The target is a heavy-metal-associated domain-containing protein from the DPANN group of archaea: MKKIELNIKGMHCKSCVMVIKDALTEHEGIKDAEVDLKKGKATVLYDEKLIDAAKIENIISKEGYEAKLLK

The starting binder is an antibody Fv: VH: QVQLQQSGAEVKKPGESLKISCKGSGYDFTSSFIGWVRQMPGKGLEWMGIIRPRNSDTRYSPSFQGQVTISADKSISTAYMQWSSLKASDTAMYYCARFSQIRIGGEGPDKVFVYDIWGQGTMVTVSS VL: DIQMTQSPSTLSASVGDRVTITCRASQSDDSDFAWYQQKPGKAPKLLIYQADIRASGVPSRFSGSESGTEFTLTISSLQPDDFATYYCQQLDYAQSTFGQGTKLEIK

A model of the two together, with the target as the first chain:
Amino acid sequence: MKKIELNIKGMHCKSCVMVIKDALTEHEGIKDAEVDLKKGKATVLYDEKLIDAAKIENIISKEGYEAKLLK
Amino acid sequence: QVQLQQSGAEVKKPGESLKISCKGSGYDFTSSFIGWVRQMPGKGLEWMGIIRPRNSDTRYSPSFQGQVTISADKSISTAYMQWSSLKASDTAMYYCARFSQIRIGGEGPDKVFVYDIWGQGTMVTVSS
Amino acid sequence: DIQMTQSPSTLSASVGDRVTITCRASQSDDSDFAWYQQKPGKAPKLLIYQADIRASGVPSRFSGSESGTEFTLTISSLQPDDFATYYCQQLDYAQSTFGQGTKLEIK
Repeated sequence: MKKIELNIKGMHCKSCVMVIKDALTEHEGIKDAEVDLKKGKATVLYDEKLIDAAKIENIISKEGYEAKLLK
Repeated sequence: QVQLQQSGAEVKKPGESLKISCKGSGYDFTSSFIGWVRQMPGKGLEWMGIIRPRNSDTRYSPSFQGQVTISADKSISTAYMQWSSLKASDTAMYYCARFSQIRIGGEGPDKVFVYDIWGQGTMVTVSS
Repeated sequence: DIQMTQSPSTLSASVGDRVTITCRASQSDDSDFAWYQQKPGKAPKLLIYQADIRASGVPSRFSGSESGTEFTLTISSLQPDDFATYYCQQLDYAQSTFGQGTKLEIK
């Protein structure tokens, strides 16, 4: 299990947060996703055997938001 | 051109079933949600519920939970509202509306969800 | 659930007047807020989203504002085409609530 943080740009509503969270948790490799509207950040707990950080970024980008890994 | 086209007006009797439709065109139907709004004659707008056609995730207003069924068939870009047994109090105009992302200011990098496109409405009349 | 209390129910005004319509949300929860115009026999049309941003094609005489749980639609100089009913809406992903509506009548 690994935990990563992402910076997300383009979120400006509660619905934006919920859509991103739903898109992430639809993937079986995602165990938990927290999305903070005010900070523009997501924290994702995932199984590195099932999904990698690049795929997590891609999931968020496909919902129409810019995502960038933080350290 | 983005459009929501609703099925035609209905005249029904109490106890009859009904299924009305809302067909999206000019956009990716699975990229957004479809909400439903009731307007009784001479009255205001009432939010009834919403569906995400991508996965059929459906949410209802507490006032309409158990009263109607919202569904979608994404293969034909269509959402539905269905009654199993109509009542006279179901007489109303029913709108579908697209709940979709738009760019703030039309061209900005930031996005919000809004009800941006509305169907023309389906008038349902239920009387003895 | 958030309740939206819209006032006034009916407003009579003359061409050129400044008019103000108000909605009050029962609580604050970071939900979005919108205003709609509806003419008889027509679907609602989005006027304002995010409380204060005009939708595409909406004349600059329409403006919105927010203070706490109070939301205001202002028409700075009323035109004949502005005869309509106006609705506020609180919205999020899983739920939405409309105000009761304000019928704007031209004197």

The site spans the target's Gly10–Cys13 loop, a helical face running from Lys14 to Glu26, and the neighboring Glu63, Gly64 and Tyr65. Binder residues carry H: or L: for the heavy or light chain, each numbered sequentially, and target residues have no prefix. All structures and outcomes here come from prediction, and none has been measured. Each design is compared with the parent sequence, the best one up to that point.

## Design 1

Is H:Gly108Asp predicted to help or hurt the interaction? Neither, really. This CDR-H3 position has no steady target contact as glycine or aspartate, so the added charge finds no partner. Contacts shift elsewhere with little net effect, and the parent sequence stays.

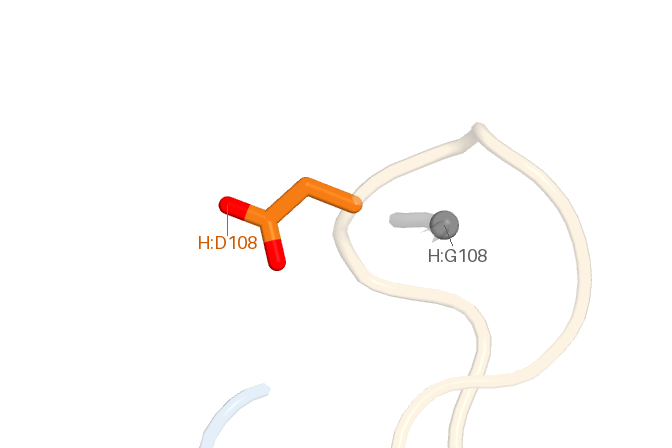
H:Gly108Asp, with the old residue gray and the new one orange; target residues, blue in these close-ups, are too distant to appear. Dashes in these pictures mark polar contacts in a single prediction; some don't hold up in repeat predictions, and the text doesn't count them.

## Design 2

Is predicted binding impaired by H:Arg52Lys/H:Arg54Val/L:Tyr93Phe? Yes, it is. In CDR-H2, lysine keeps position 52's salt bridge to Glu63, but valine gives up the one from position 54. In CDR-L3, phenylalanine still packs against Ser15, Met18 and Val19 but lacks the hydroxyl that bonded to Asp22. Either loss could matter, and the mutations are dropped.

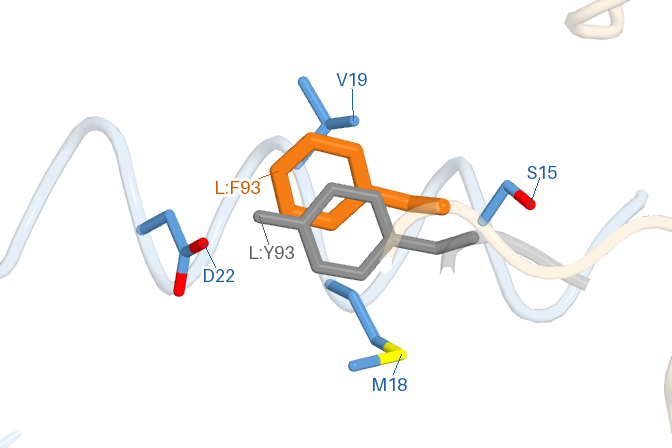
L:Tyr93Phe beside target Ser15, Met18, Val19 and Asp22.

## Design 3

Will L:Ser31Asp let the binder engage the target more strongly? Yes, the model expects so. The CDR-L1 serine only grazes Lys14, and the aspartate makes no steady contact. Elsewhere, H:Phe33 and H:Arg59 gain packing on Met18, while L:Tyr93 shifts from Ser15 to Lys14. Longer-range attraction to Lys14 might contribute, but the contacts give no clear explanation. This becomes the parent sequence.

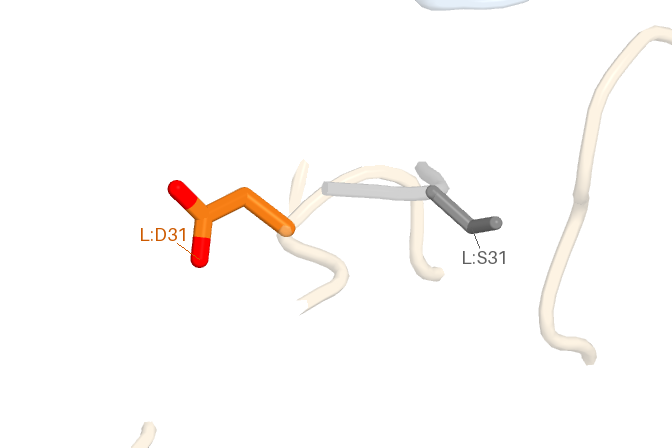
L:Ser31Asp, with no target residue near enough to draw.

## Design 4

In which direction does H:Asn55Leu/H:Phe99Leu/H:Phe113Ser move predicted binding? Sharply downward. In the parent sequence, H:Asn55 hydrogen-bonds to Glu26, while in CDR-H3, H:Phe99 rests on Ser15 and H:Phe113 covers Cys13, Ser15, Cys16 and Val19. The variant cannot be placed reliably, so its contacts are unknown. Removing two rings and a hydrogen bond plausibly takes away too much, and it is discarded.

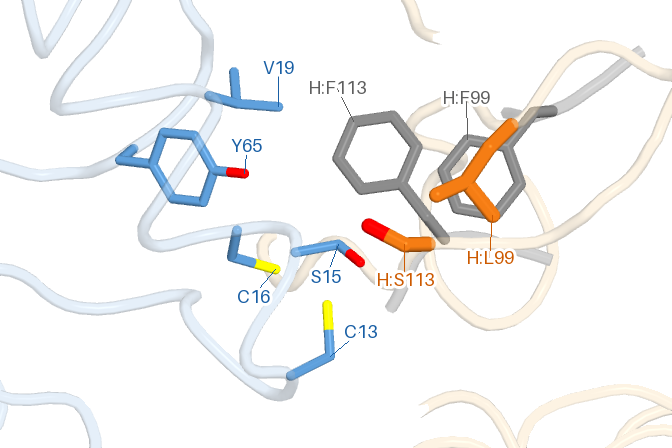
H:Phe113Ser and H:Phe99Leu with target Cys13, Ser15, Cys16, Val19 and Tyr65.

## Design 5

A colleague thinks H:Asp110Thr binds more poorly than the parent sequence; does the prediction agree? It does. Both side chains pack against His12, but neighboring H:Lys111 loses its backbone hydrogen bond to that histidine. Aspartate may help hold CDR-H3 in shape for this pairing, and it is retained.

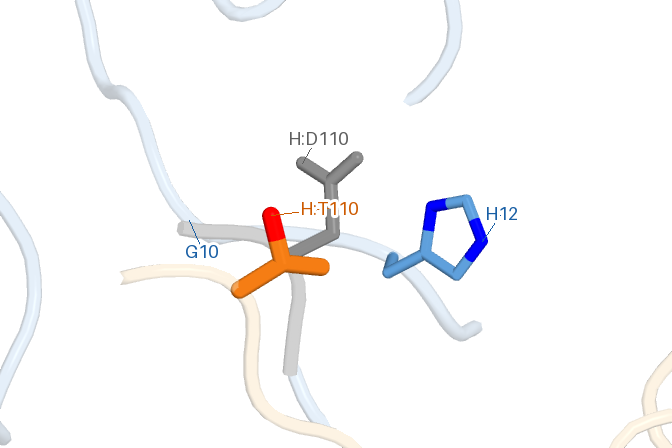
H:Asp110Thr near target Gly10 and His12.

## Design 6

Does H:Phe113Trp leave predicted binding increased, decreased or unchanged? Increased. Tryptophan gives up the Cys13 contact but still covers Ser15, Cys16 and Val19, and it adds a hydrogen bond to Tyr65. H:Gln101 also gains a bond to the Glu63 backbone, and L:Tyr93 one to Asp22. A broad ring with an NH donor seems to suit this largely nonpolar patch edged by a hydroxyl. The mutation is carried forward.

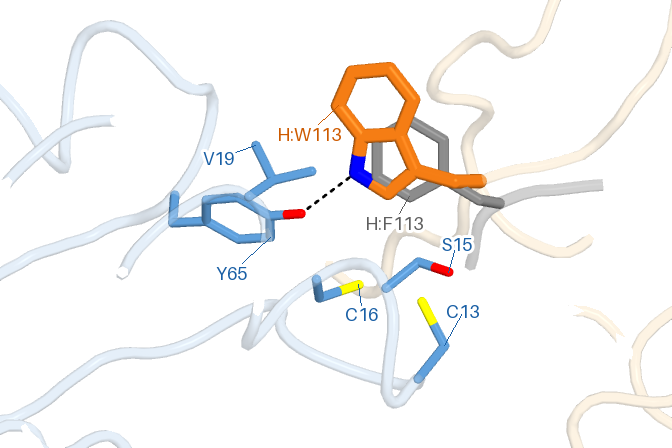
H:Phe113Trp among target Cys13, Ser15, Cys16, Val19 and Tyr65.

## Design 7

Would H:Phe33Tyr/H:Arg52Tyr/H:Asp57Asn help or hurt in the model? It hurts badly. In CDR-H1, H:Tyr33 keeps Val19 and adds Met18 packing and a hydrogen bond to Asp22, while H:Asn57 removes a negative charge near Asp22. However, H:Tyr52 loses the Glu63 salt bridge, and H:Lys111 loses its backbone bond to His12. The missing positive charge is a plausible cause, though it is not tested alone. None of the mutations is kept.

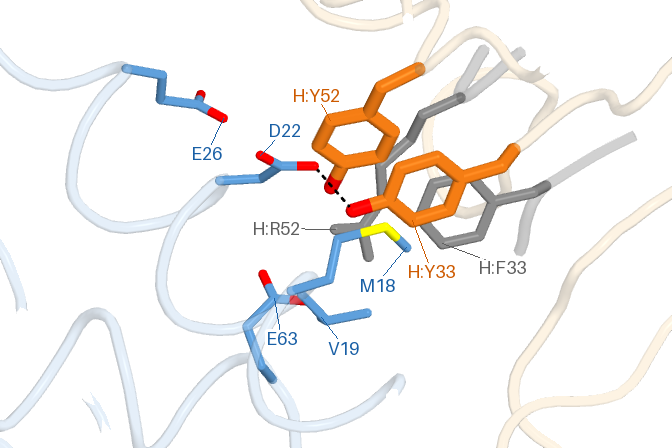
H:Phe33Tyr and H:Arg52Tyr facing target Met18, Val19, Asp22, Glu26 and Glu63.

## Design 8

Does H:Ile102Leu impair computed binding? Yes. Neither side chain steadily touches the target, yet H:Lys111 loses its backbone bonds to both Gly10 and His12, while H:Asp110 gains a bond to His12. The branching of isoleucine may support the conformation of CDR-H3, and it stays.

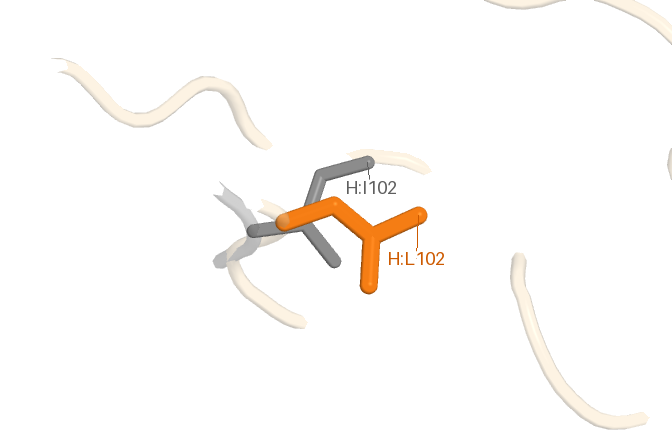
H:Ile102Leu, with no target residue close enough to show.

## Design 9

Is H:Pro109Gln/H:Lys111Phe/L:Asp30Met expected to strengthen binding? No, it is predicted to weaken it greatly. Position H:109 only brushes Gly10 either way, though losing proline could loosen the loop. H:Phe111 keeps the backbone pairing and packs on Tyr65, but loses lysine's hydrogen bond to the Gly64 backbone. In CDR-L1, L:Met30 forfeits a salt bridge to Lys14. These effects cannot be separated, and the parent sequence stands.

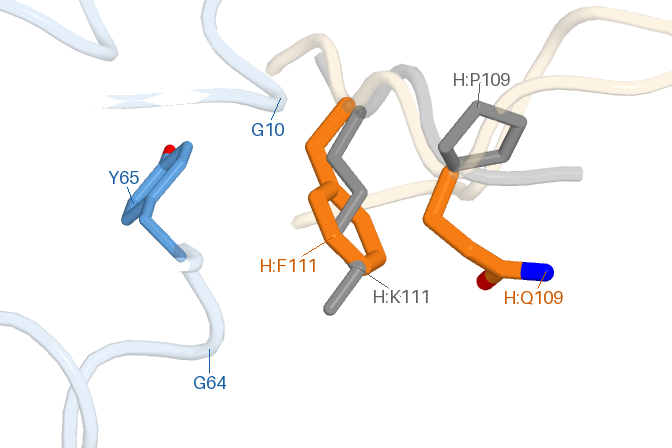
H:Lys111Phe and H:Pro109Gln near target Gly10, Gly64 and Tyr65.

## Design 10

Which way does predicted binding go with H:Asp57Leu/H:Gln101Leu/L:Asp30Gly? Upward. In CDR-H2, H:Leu57 packs against Asp22, where aspartate set like charges together. In CDR-H3, H:Leu101 trades hydrogen bonds to the Glu63 backbone and Tyr65 for packing on Gly64 and Tyr65. L:Gly30 gives up the Lys14 salt bridge. Less repulsion and more nonpolar contact may outweigh these losses, but no single mutation can be credited. All three enter the parent sequence.

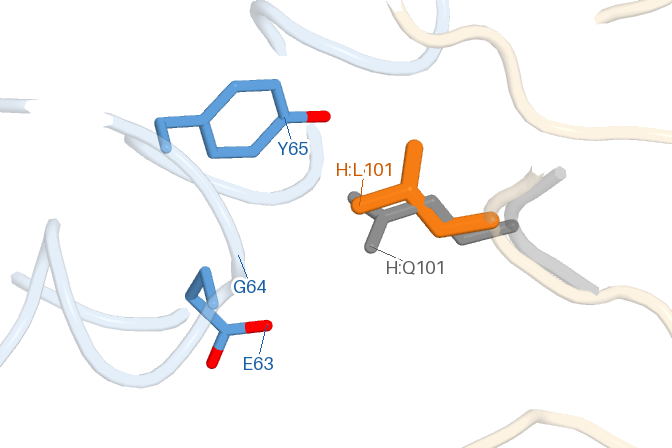
H:Gln101Leu against target Glu63, Gly64 and Tyr65.

## Design 11

Is a colleague right to expect poorer binding from L:Asp32Leu? Yes, the prediction is much poorer. The CDR-L1 aspartate packs against Cys13, whereas leucine makes no steady contact. L:Asp31 takes up contacts with Cys13 and Lys14, and L:Tyr93 loses Val19 and its backbone bond to Ser15. A larger, nonpolar residue appears to disturb how the light chain sits, so aspartate remains.

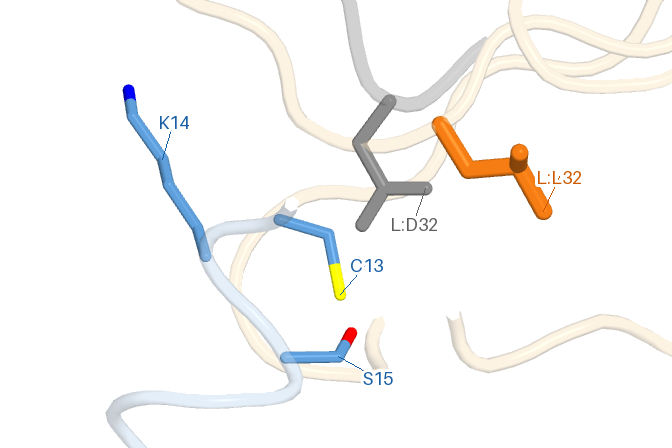
L:Asp32Leu beside target Cys13, Lys14 and Ser15.

## Design 12

How should the predicted effect of H:Arg54Asn/H:Arg59Lys/H:Lys111Tyr be classified? As a decrease. H:Asn54 loses salt bridges to Glu26 and Glu63, while H:Lys59 preserves the one to Asp22. H:Tyr111 packs on Gly10 and Tyr65 but lacks the bond to Gly64. This echoes designs 2 and 9, although neither position is ever changed alone. The set is dropped.

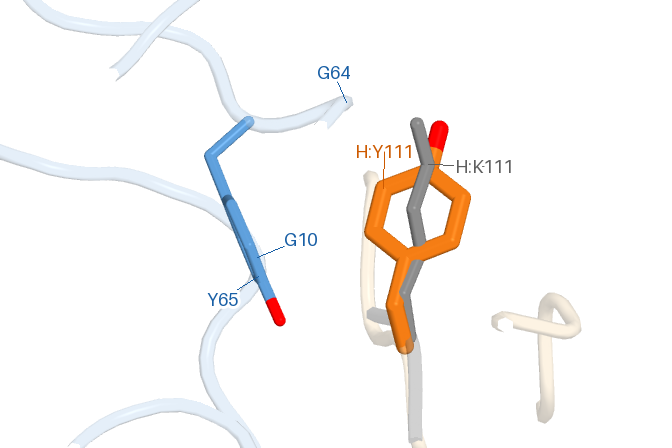
H:Lys111Tyr with target Gly10, Gly64 and Tyr65.

## Design 13

Should H:Phe99Arg be expected to help or hurt? To hurt, by a wide margin. Arginine replaces ring packing on Ser15 with a hydrogen bond to it. L:Asp31 gains bonds to Lys14 and Ser15, but the H:Arg59–Asp22 salt bridge, the H:Lys111–His12 backbone bond and the L:Asp32–Cys13 contact disappear. A long, charged side chain probably fits poorly here, and phenylalanine stays.

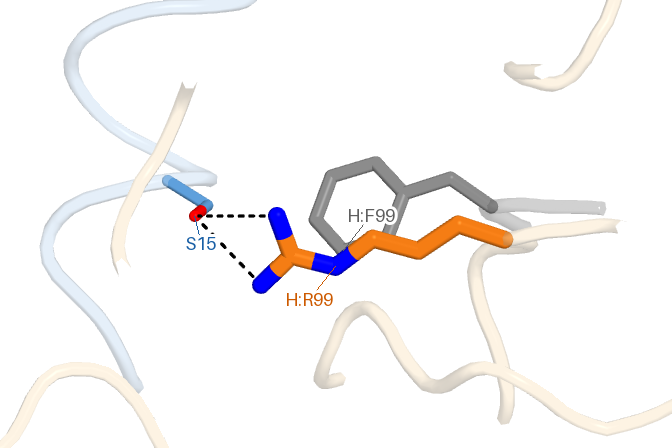
H:Phe99Arg next to target Ser15.

## Design 14

Is modelled binding impaired by L:Tyr93Glu? No, it is preserved. Tyrosine packs on Met18, Val19 and Asp22 and hydrogen-bonds to Ser15 and Asp22, whereas glutamate only packs on Lys14 and Met18. New Met18 contacts from H:Phe33 and H:Arg59 may compensate. With no clear gain, the parent sequence is unchanged.

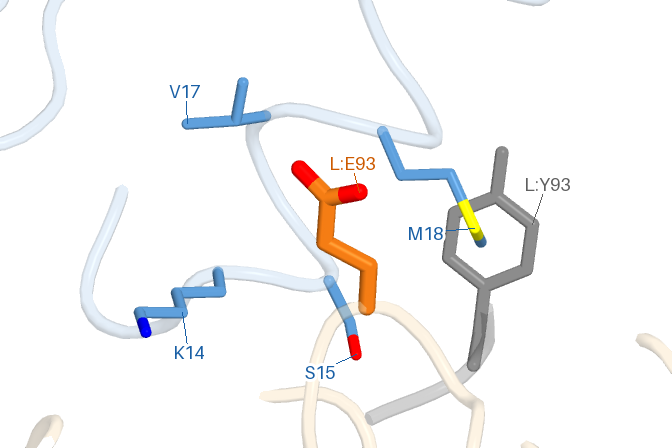
L:Tyr93Glu near target Lys14, Ser15, Val17 and Met18.

## Design 15

Will L:Tyr93Arg give stronger predicted binding? No, about the same. Arginine also trades tyrosine's contacts for packing on Lys14 and Met18, and adjacent L:Ala94 takes over the backbone bond to Ser15. Tolerance of both charges suggests a permissive position, and hints that the loss in design 2 arose in CDR-H2. Tyrosine is retained.

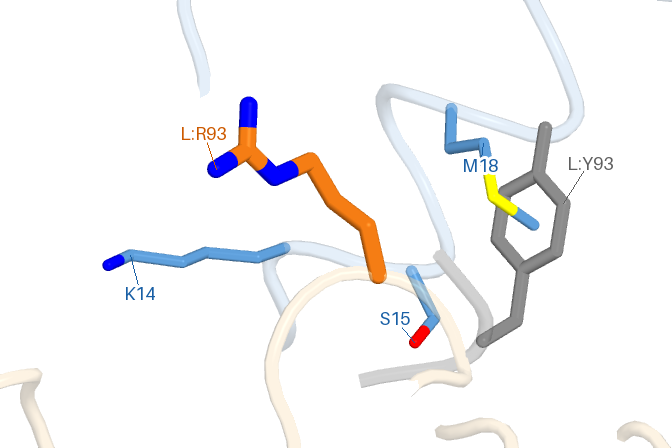
L:Tyr93Arg near target Lys14, Ser15 and Met18.

## Design 16

In which direction does computed binding change with H:Trp113His/L:Asp32Thr/L:Asp52Ser? Steeply downward. The smaller histidine keeps Ser15 and Val19 but loses Cys16 and the bond to Tyr65. L:Thr32 scarcely reaches Cys13, and L:52, in CDR-L2, has no steady contact either way. The first two changes affect positions that proved sensitive alone, so both may contribute. The variant is set aside.

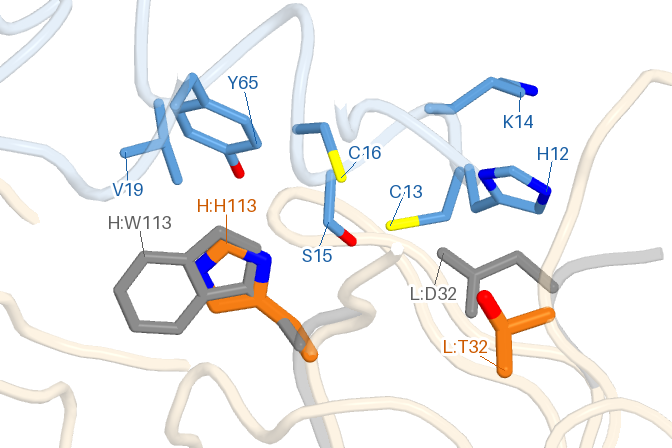
H:Trp113His and L:Asp32Thr around target His12 through Cys16, Val19 and Tyr65.

## What the target favors

Design 10 is the best overall, with a confidently modelled interface and far better predicted binding than the start. It carries H:Asp57Leu/H:Gln101Leu/H:Phe113Trp/L:Asp30Gly/L:Ser31Asp.

Its sequence is: VH: QVQLQQSGAEVKKPGESLKISCKGSGYDFTSSFIGWVRQMPGKGLEWMGIIRPRNSLTRYSPSFQGQVTISADKSISTAYMQWSSLKASDTAMYYCARFSLIRIGGEGPDKVWVYDIWGQGTMVTVSS VL: DIQMTQSPSTLSASVGDRVTITCRASQSDGDDFAWYQQKPGKAPKLLIYQADIRASGVPSRFSGSESGTEFTLTISSLQPDDFATYYCQQLDYAQSTFGQGTKLEIK

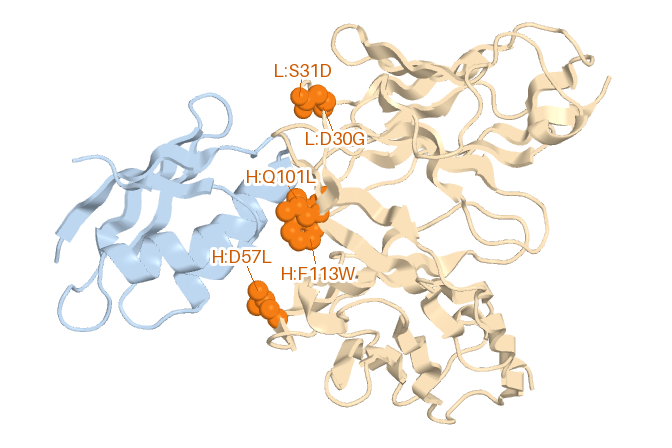
The final complex, with the target pale blue, the binder pale orange and the side chains that differ from the start as orange spheres.

The predictions favor an aromatic center over Ser15, Cys16 and Val19, with phenylalanine at H:99 and tryptophan at H:113, which also bonds to Tyr65. They favor a CDR-H3 shape that pairs the H:Lys111 backbone with Gly10 and His12, apparently supported by H:Ile102 and H:Asp110. Aspartate is preferred at L:32 beside Cys13 and, for less clear reasons, at L:31. Position L:93 accepts tyrosine or either charge.

Combined mutations give weaker evidence for positive side chains at H:52 and H:54 facing Glu26 and Glu63, lysine at H:111, and leucines at H:57 and H:101. The predictions argue against shrinking or charging the aromatic center, placing leucine at L:32, removing positive charge opposite the acidic residues, and making even conservative swaps that disturb the CDR-H3 backbone pairing.